What a binder needs to sit well on CorC

The target is the magnesium and cobalt efflux protein CorC from Bacteria.

Target sequence: MSSSSGEIEDEYDEEEDIDFRQLSRHTWTVRALASIEDFNDAFDTHFSDEEVDTIGGLVMQAFGHLPARGESIDIDGYQFKVAMADSRRIIQVHVKLPDDAPQPKLEE

Starting binder, the first baseline: PLSYIESYEPFMSERTRKIFRKFLEKWRANPGLSEKELVIEFLKETEGKNVSPFLRNLFSSYLKKLQ

Here is the predicted structure of the unmutated complex.
Amino acid sequence: MSSSSGEIEDEYDEEEDIDFRQLSRHTWTVRALASIEDFNDAFDTHFSDEEVDTIGGLVMQAFGHLPARGESIDIDGYQFKVAMADSRRIIQVHVKLPDDAPQPKLEE
Amino acid sequence: PLSYIESYEPFMSERTRKIFRKFLEKWRANPGLSEKELVIEFLKETEGKNVSPFLRNLFSSYLKKLQ
């Protein structure tokens, strides 16, 4: 009984509406509906938002089709791996930063 | 009707949504036109134009699905 509440605490400690969460030194969880503009601001990148304005759209555009969970693609040195998807769209990706990328700035 | 493409609407920019929704209005104005005919019309109208590679990829994928 007591051991299971610690794992639930991690779930409840995460804000339901946060777009970016760090998993490790170079890996982040990113919601597919997170805006490219917010991602660019946080990660100091310059991904285009002319056709799509979300990270899920960016990844979809790069693949050219709906990728399955576990598929990954490299965009400008950033590796996007599909972490969660349903039958119609990407839900969440894991982003691995290049080794020389600056650490994201999320407090501003 | 075009539900495959509609599932990607949340990912589209406002510009891309306007292009897609304009195309949907064409379909509503022509109720006898099949989904396949509408997809072919979109691809014909946008061929050689840099209107939306994202939409062209989706419509092309859907055309293969309809065949």
């Amino acid at each position: 009984m007591s051991s299971s509440s610690g794992e639930i605490e991690d779930e409840y400690d995460e804000e339901e509406d946060i777009d970016f969460r760090q998993l490790s030194r170079h890996t982040w969880t990113v919601r597919a509906l997170a805006s490219i503009e917010d991602f660019n601001d946080a990660f100091d990148t310059h991904f285009s938002d002319e056709e799509v304005d979300t990270i899920g759209g960016l990844v979809m555009q790069a693949f050219g089709h709906l990728p399955a969970r576990g598929e990954s693609i490299d965009i400008d040195g950033y590796q996007f791996k599909v972490a969660m998807a349903d039958s119609r769209r990407i839900i969440q990706v894991h982003v691995k930063l290049p080794d020389d990328a600056p650490q994201p700035k999320l407090e501003e | 009707p075009l539900s495959y493409i509609e599932s990607y609407e949340p990912f589209m920019s406002e510009r891309t949504r306007k292009i897609f929704r304009k195309f949907l209005e064409k379909w509503r104005a022509n109720p006898g036109l099949s989904e396949k005919e509408l997809v072919i019309e979109f691809l014909k109208e946008t061929e050689g134009k840099n209107v939306s590679p994202f939409l062209r990829n989706l419509f092309s994928s859907y055309l293969k699905k309809l065949q």

The structures here are computed, and so are the rankings, which reflect how good each interface is predicted to be; no experiment stands behind either.

Problem: What happens when the starting binder takes F11L in helix 1, S13F in the loop after it and R17K in helix 2?

Solution: The triple mutant ranks worse, so the baseline stays. In the baseline, the binder's Phe11 lies against the target's Ala32, Leu33, Gly56, Gly57 and Arg89, and its backbone hydrogen-bonds with that of Asp53. Ser13 reaches the backbone of the target's Glu50 and Glu51 through its side chain, while Arg17 only grazes Asp53. The model cannot place the variant with confidence, so its new contacts are unreadable. Phe13 may simply be too large for a serine's place, but the three mutations are not separated.

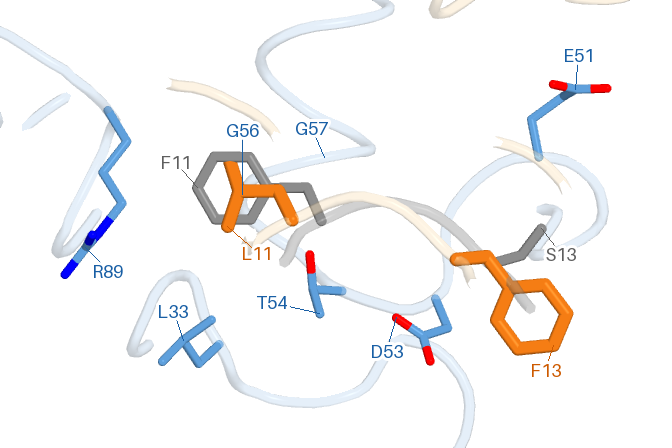
Close-up of F11L and S13F, with the old side chains gray, the new ones orange and the target's residues, including Leu33, Glu51 and Asp53, blue. In every panel, a dashed line is a polar contact in that particular model; the text goes by what most predictions agree on, which may be fewer bonds.

Problem: How does the same baseline respond to R17Q in helix 2 together with S61P in helix 4?

Solution: This pair underperforms the baseline in silico and is not kept. Both original residues sit at the edge of the interface: Arg17 lightly meets the target's Asp53, and Ser61 lightly meets Gly64. Neither new contact can be read, because the predicted placement is unsure. One plausible reason is that proline disturbs the helix around position 61, though R17Q also gives up a positive charge near an aspartate.

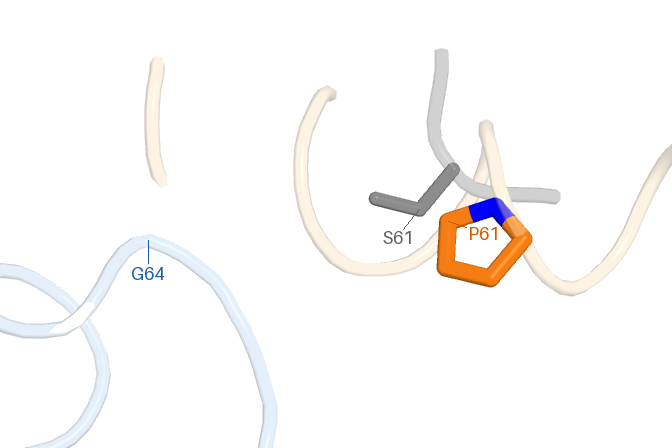
Close-up of S61P beside the target's Gly64.

Problem: What do F11L in helix 1, S52R in the loop before helix 4 and S61Y within helix 4 do together?

Solution: They rank worse than the baseline, which again stands. Phe11 has the broad contacts already described, whereas Ser52 and Ser61 make only marginal ones, to the target's Glu51 and Gly64. Arg52 might be expected to suit Glu51 by charge, yet the model finds no dependable placement for the variant. Leu11 lacks the aromatic ring of Phe11, which may cost contact, but the blame cannot be assigned to one mutation.

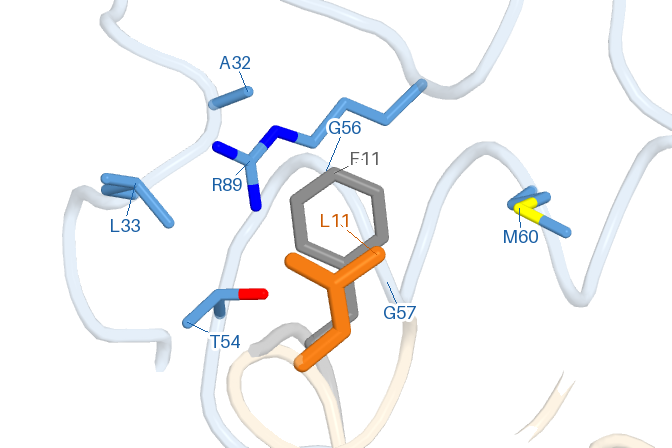
Close-up of F11L near the target's Leu33, Gly56, Gly57 and Arg89.

Problem: What does L55Y, a single mutation in helix 4, change?

Solution: It ranks far worse, and the baseline is unchanged. Leu55 has no lasting contact with the target, so lost contacts do not explain the drop, and the variant's own position is too uncertain to interpret. The likelier inference is that this greasy side chain supports the binder's own fold, which a larger, more polar tyrosine upsets.

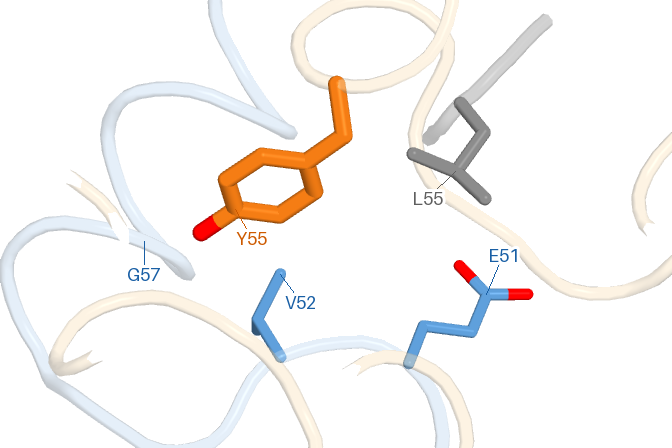
Close-up of L55Y, with the target's Glu51, Val52 and Gly57.

Problem: Can the baseline take M12G in the loop after helix 1 along with E14S at the start of helix 2?

Solution: The pair ranks far worse and is dropped. Met12 lightly touches the target's Glu51, Val52 and Asp53; Glu14 has no settled contact there. With the variant, the model no longer gives a trustworthy arrangement. Glycine removes the whole methionine side chain and makes the chain more flexible, a possible cause, although E14S is not tested apart from it.

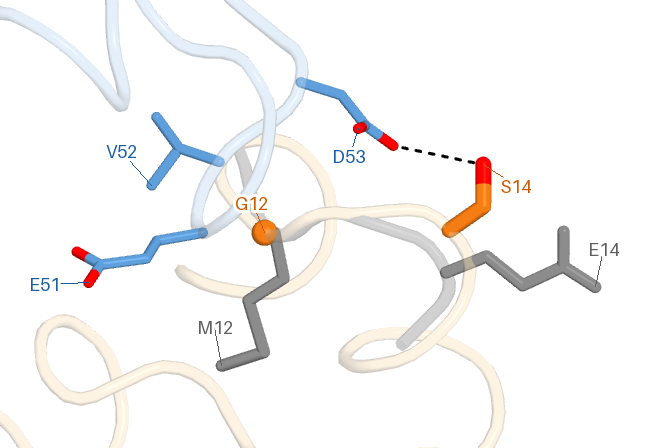
Close-up of M12G and E14S near the target's Glu51, Val52 and Asp53.

Problem: What is the effect of Y8Q, made alone in helix 1?

Solution: Y8Q ranks far better and becomes the new baseline. Tyr8 rests against the target's Met60 and Leu66. Gln8 keeps Met60, gives up Leu66, and gains a hydrogen bond from its side chain to the backbone of Arg88. The inference is that a smaller, polar side chain suits this place beside Arg88 better than a bulky aromatic one. As the only change, Y8Q earns the credit itself.

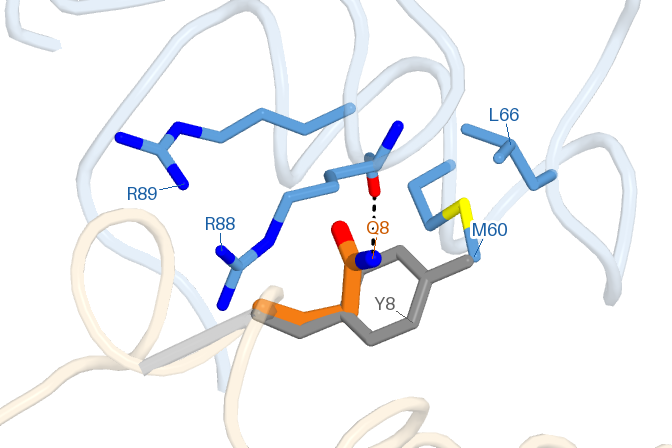
Close-up of Y8Q with the target's Met60, Leu66, Arg88 and Arg89.

Problem: With Gln8 in place, what follows from T16F in helix 2 and P53E in helix 4?

Solution: The double mutant underperforms by a large margin in silico, and the baseline holds. Thr16 uses its side chain to hydrogen-bond to the backbone of the target's Glu51, and Pro53 lies against the same glutamate. The variant's placement is not reliable enough to show what replaces these contacts. A large phenylalanine in a small threonine's place is a reasonable suspect, but P53E could contribute.

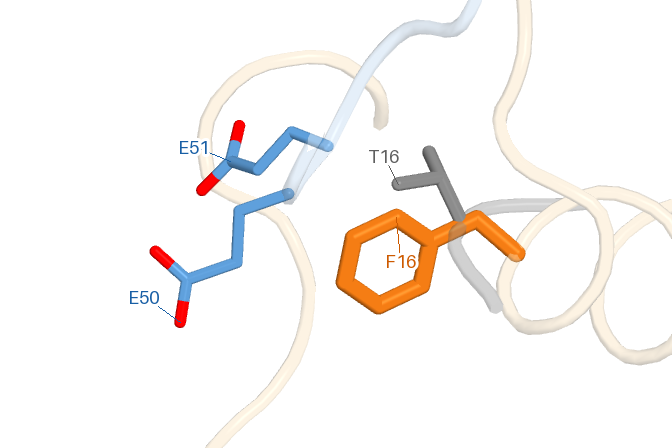
Close-up of T16F by the target's Glu50 and Glu51.

Problem: How do S13T in the loop after helix 1, and F54I and N57V in helix 4, fare as a set?

Solution: They rank far worse, so none is carried forward. Ser13 holds the backbone of the target's Glu50 and Glu51; Phe54 covers Val52, Met60 and Gln61 while its backbone bonds to Glu51; Asn57 sits against Gly64. All three contacts become uncertain in the variant. Thr13 keeps a hydroxyl group, so losing polarity there is not the issue. Extra bulk at 13 or the missing ring at 54 could be.

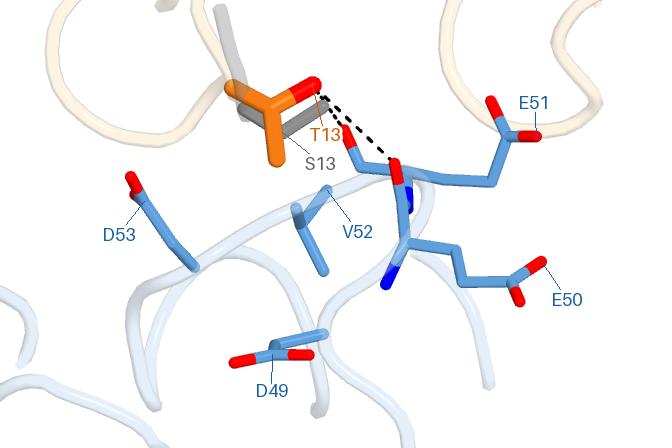
Close-up of S13T with the target's Glu50, Glu51 and Val52.

Problem: What if S13V is paired with L58I in helix 4?

Solution: Again the result ranks far worse than the baseline, which remains. Ser13 loses its hydroxyl here, and with it the side chain's means of bonding to the backbone of the target's Glu50 and Glu51. Leu58 has only a slight contact with Met60 to begin with. No confident new arrangement emerges. Valine's greater bulk and lack of polarity both fit the result, though L58I is not ruled out.

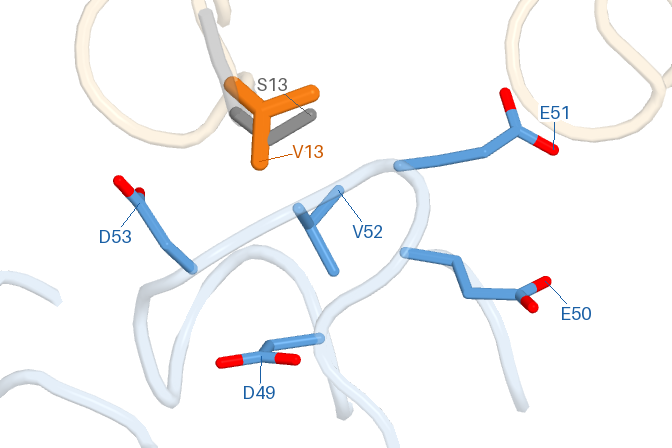
Close-up of S13V with the target's Glu50, Glu51 and Val52.

Problem: What happens if Q8Y returns tyrosine to position 8 while S7I changes its neighbor in helix 1?

Solution: The pair ranks far worse, and Gln8 stays in the baseline. Yet the contacts grow: Ile7 settles against the target's Arg88, and Tyr8 meets Met60, Leu66, Arg88 and Arg89 while also hydrogen-bonding to the backbone of Arg88. Contacts therefore do not explain this drop. It does agree with Y8Q in disfavoring tyrosine, though S7I shares the responsibility.

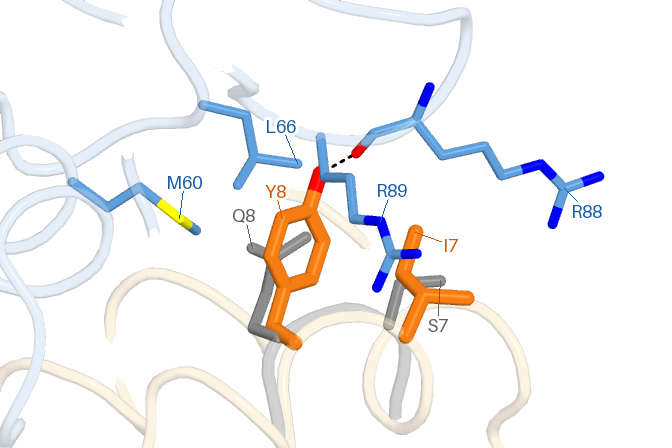
Close-up of Q8Y and S7I with the target's Met60, Leu66, Arg88 and Arg89.

Problem: How does the baseline fare with P10N in helix 1, E14D in helix 2 and F54L in helix 4?

Solution: Much worse in rank, so the set is rejected. Asn10 keeps most of Pro10's light contacts but loses the one with the target's Arg89, and Asp14 loses a faint touch on Asp53. Leu54 keeps the backbone hydrogen bond to Glu51 and still meets Met60 and Gln61, but not Val52. Losing the aromatic ring at 54 may matter, yet these modest changes hardly account for so large a fall.

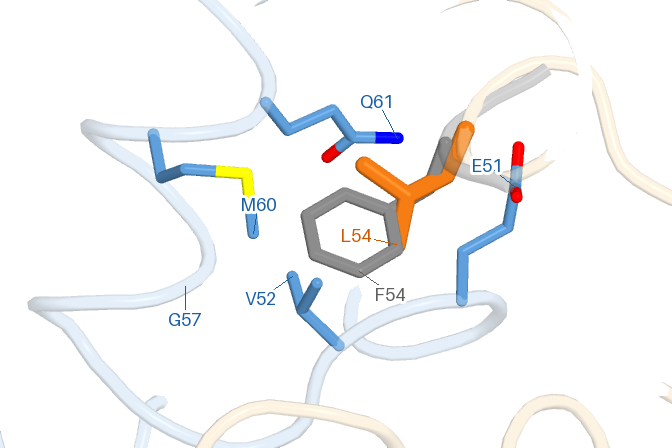
Close-up of F54L with the target's Glu51, Val52, Met60 and Gln61.

Problem: What do Y4F and I5L, side by side in helix 1, do together?

Solution: This pair outperforms the baseline in silico and becomes the new one. Tyr4 makes only glancing contact with the target's Met60 and Leu66; Phe4 settles against Leu66 and Arg88. Residue 5 has no settled contact before or after, while the binder's Ser61 now meets His65. Phenylalanine, less polar than tyrosine, plausibly suits Leu66, but the gain belongs to the pair.

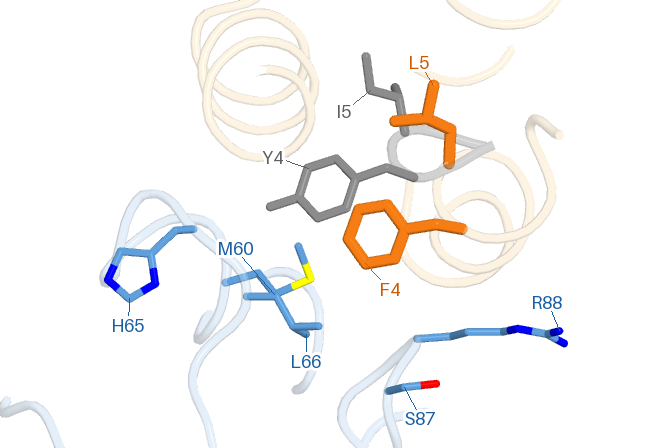
Close-up of Y4F and I5L with the target's Met60, Leu66 and Arg88.

Problem: On that baseline, what follows from S7A in helix 1, L33M in a binder loop and P53E in helix 4?

Solution: The trio ranks better, and all three mutations join the baseline. Ala7 keeps Ser7's contact with the target's Arg88, and the binder's residue 33 stays clear of the target. Glu53 brings a backbone hydrogen bond to Glu51, although the two negative charges lie close together. Thr16 also gains contact with Glu51. The new backbone bond may outweigh the repulsion, but no single mutation can claim the gain.

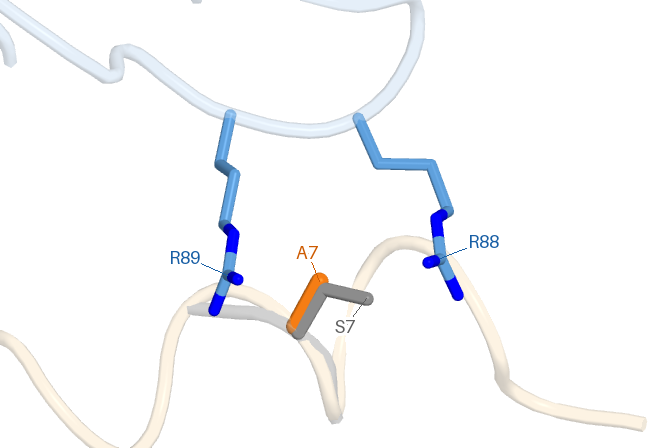
Close-up of S7A with the target's Arg88 and Arg89.

Problem: Does anything shift with P10V in helix 1 and T16V in helix 2?

Solution: The rank is about the same, so the baseline is retained. Val10 makes firmer contact with the target's Leu33 and Arg89 than Pro10 does. Val16 still touches Glu51 but loses the side-chain hydrogen bond to its backbone. Elsewhere, the binder's Arg15 forms a salt bridge with Glu51, and Glu53 no longer crowds that charge. Gains and losses may roughly cancel.

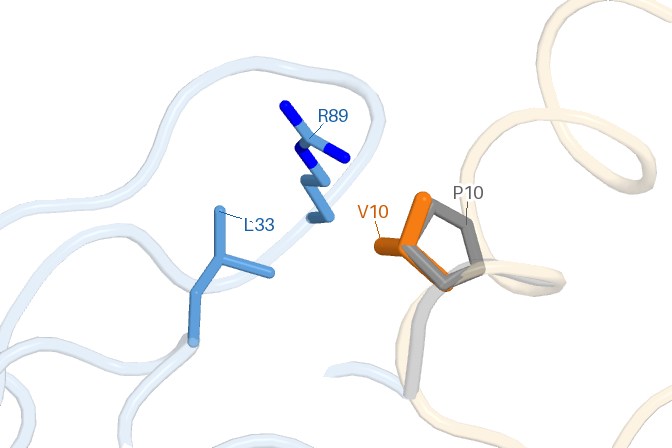
Close-up of P10V with the target's Leu33 and Arg89.

Problem: What does S3P, alone near the start of helix 1, bring?

Solution: It ranks level with the baseline, which is kept. Ser3 brushes the target's Arg88, and Pro3 makes a fuller contact with it. That extra contact buys no predicted advantage, perhaps because it lies at the interface's edge.

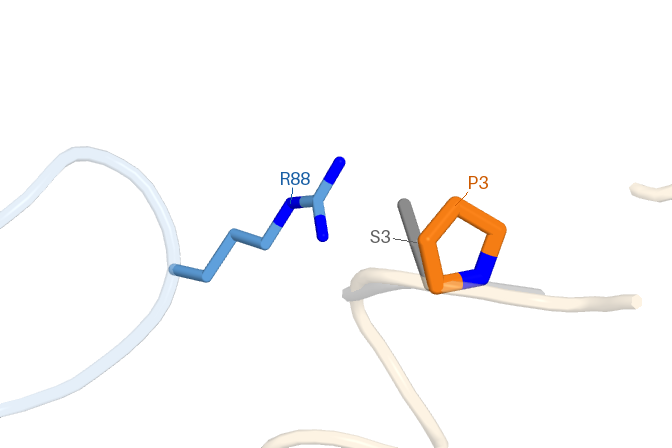
Close-up of S3P beside the target's Arg88.

Problem: How does helix 1 cope with Q8W, P10F and F11I at once?

Solution: The triple mutant ranks far worse and is discarded. It puts at risk Gln8's bond to the backbone of the target's Arg88 and the wide contacts of Phe11, which now include Thr54 and Met60 as well. The model offers no dependable placement in return. Two bulky aromatics arriving as Phe11 loses its ring may be too much change in side-chain size, but the mutations are not separated.

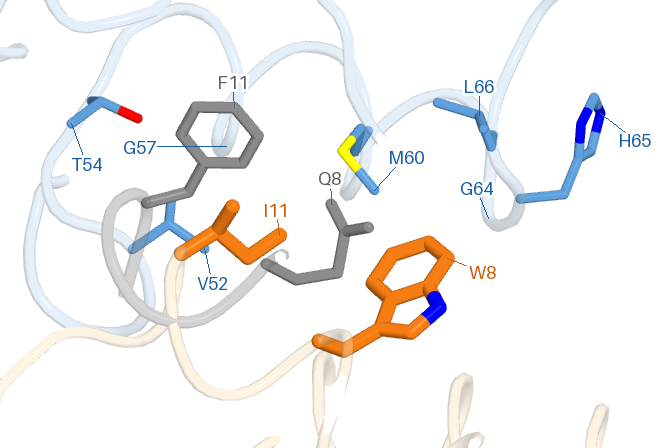
Close-up of F11I and Q8W with the target's Thr54, Gly57, Met60 and Leu66.

Problem: What results from F11W in helix 1 with N57P and L58F in helix 4?

Solution: They underperform the baseline by a wide margin in silico, and it stands. Trp11 keeps the backbone bond with the target's Asp53 but loses the one to Thr54, along with contacts to Ala32, Leu33, Gly56 and Arg89. Pro57 weakens the contact with Gly64, and Gln8 loses Met60. Phe58 gains Met60 and His65, which does not compensate. Tryptophan is probably too large for phenylalanine's place, though N57P may also do harm.

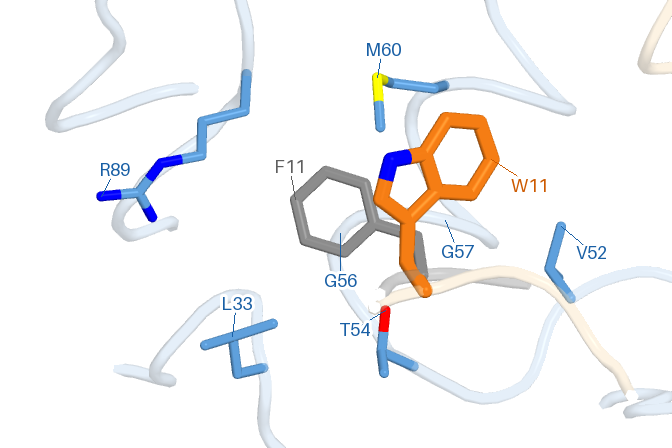
Close-up of F11W with the target's Leu33, Gly56, Gly57, Met60 and Arg89.

The overall best is therefore the baseline carrying Y4F, I5L, S7A, Y8Q, L33M and P53E, which ranks far better than the starting binder.

Final binder sequence: PLSFLEAQEPFMSERTRKIFRKFLEKWRANPGMSEKELVIEFLKETEGKNVSEFLRNLFSSYLKKLQ

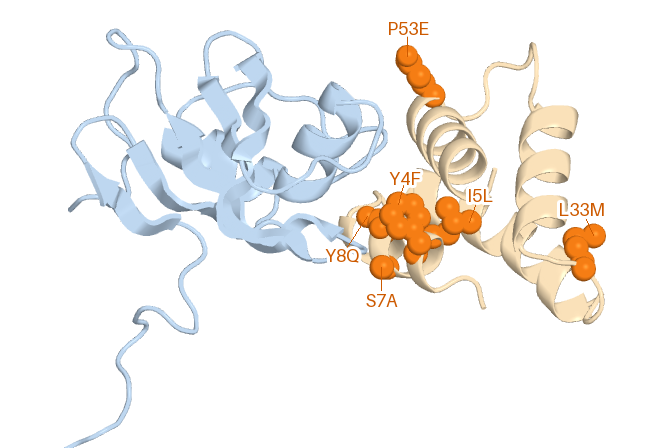
The whole final complex, with the target pale blue, the binder pale orange and the side chains that differ from the start shown as orange spheres.

Problem: What, then, does this target want from a binder?

Solution: The predictions favor phenylalanine at binder position 11, against the target's Ala32, Leu33, Gly56, Gly57, Met60 and Arg89. Leucine, isoleucine and tryptophan all appear there in losing sets, though never alone. They also favor a small serine at 13, bonded to the backbone of Glu50 and Glu51; phenylalanine, threonine and valine each arrive in sets that rank worse. Phe54 appears worth keeping over isoleucine or leucine, with the same caution.

The clearest lesson is at position 8, where glutamine beats tyrosine in a test of that mutation alone. Nearby, phenylalanine at 4 and alanine at 7 belong to winning sets. Facing Glu51, threonine at 16 and glutamate at 53 work in the final design, and valine at 16 is tolerated alongside P10V.

What to avoid, on these predictions, is bulk at 8 and 13, and tyrosine at 55, a position that matters without touching the target. Proline at 57 or 61 is suspect but not isolated. Extra contacts alone are a poor guide, since some variants gain them and still rank no better, or far worse.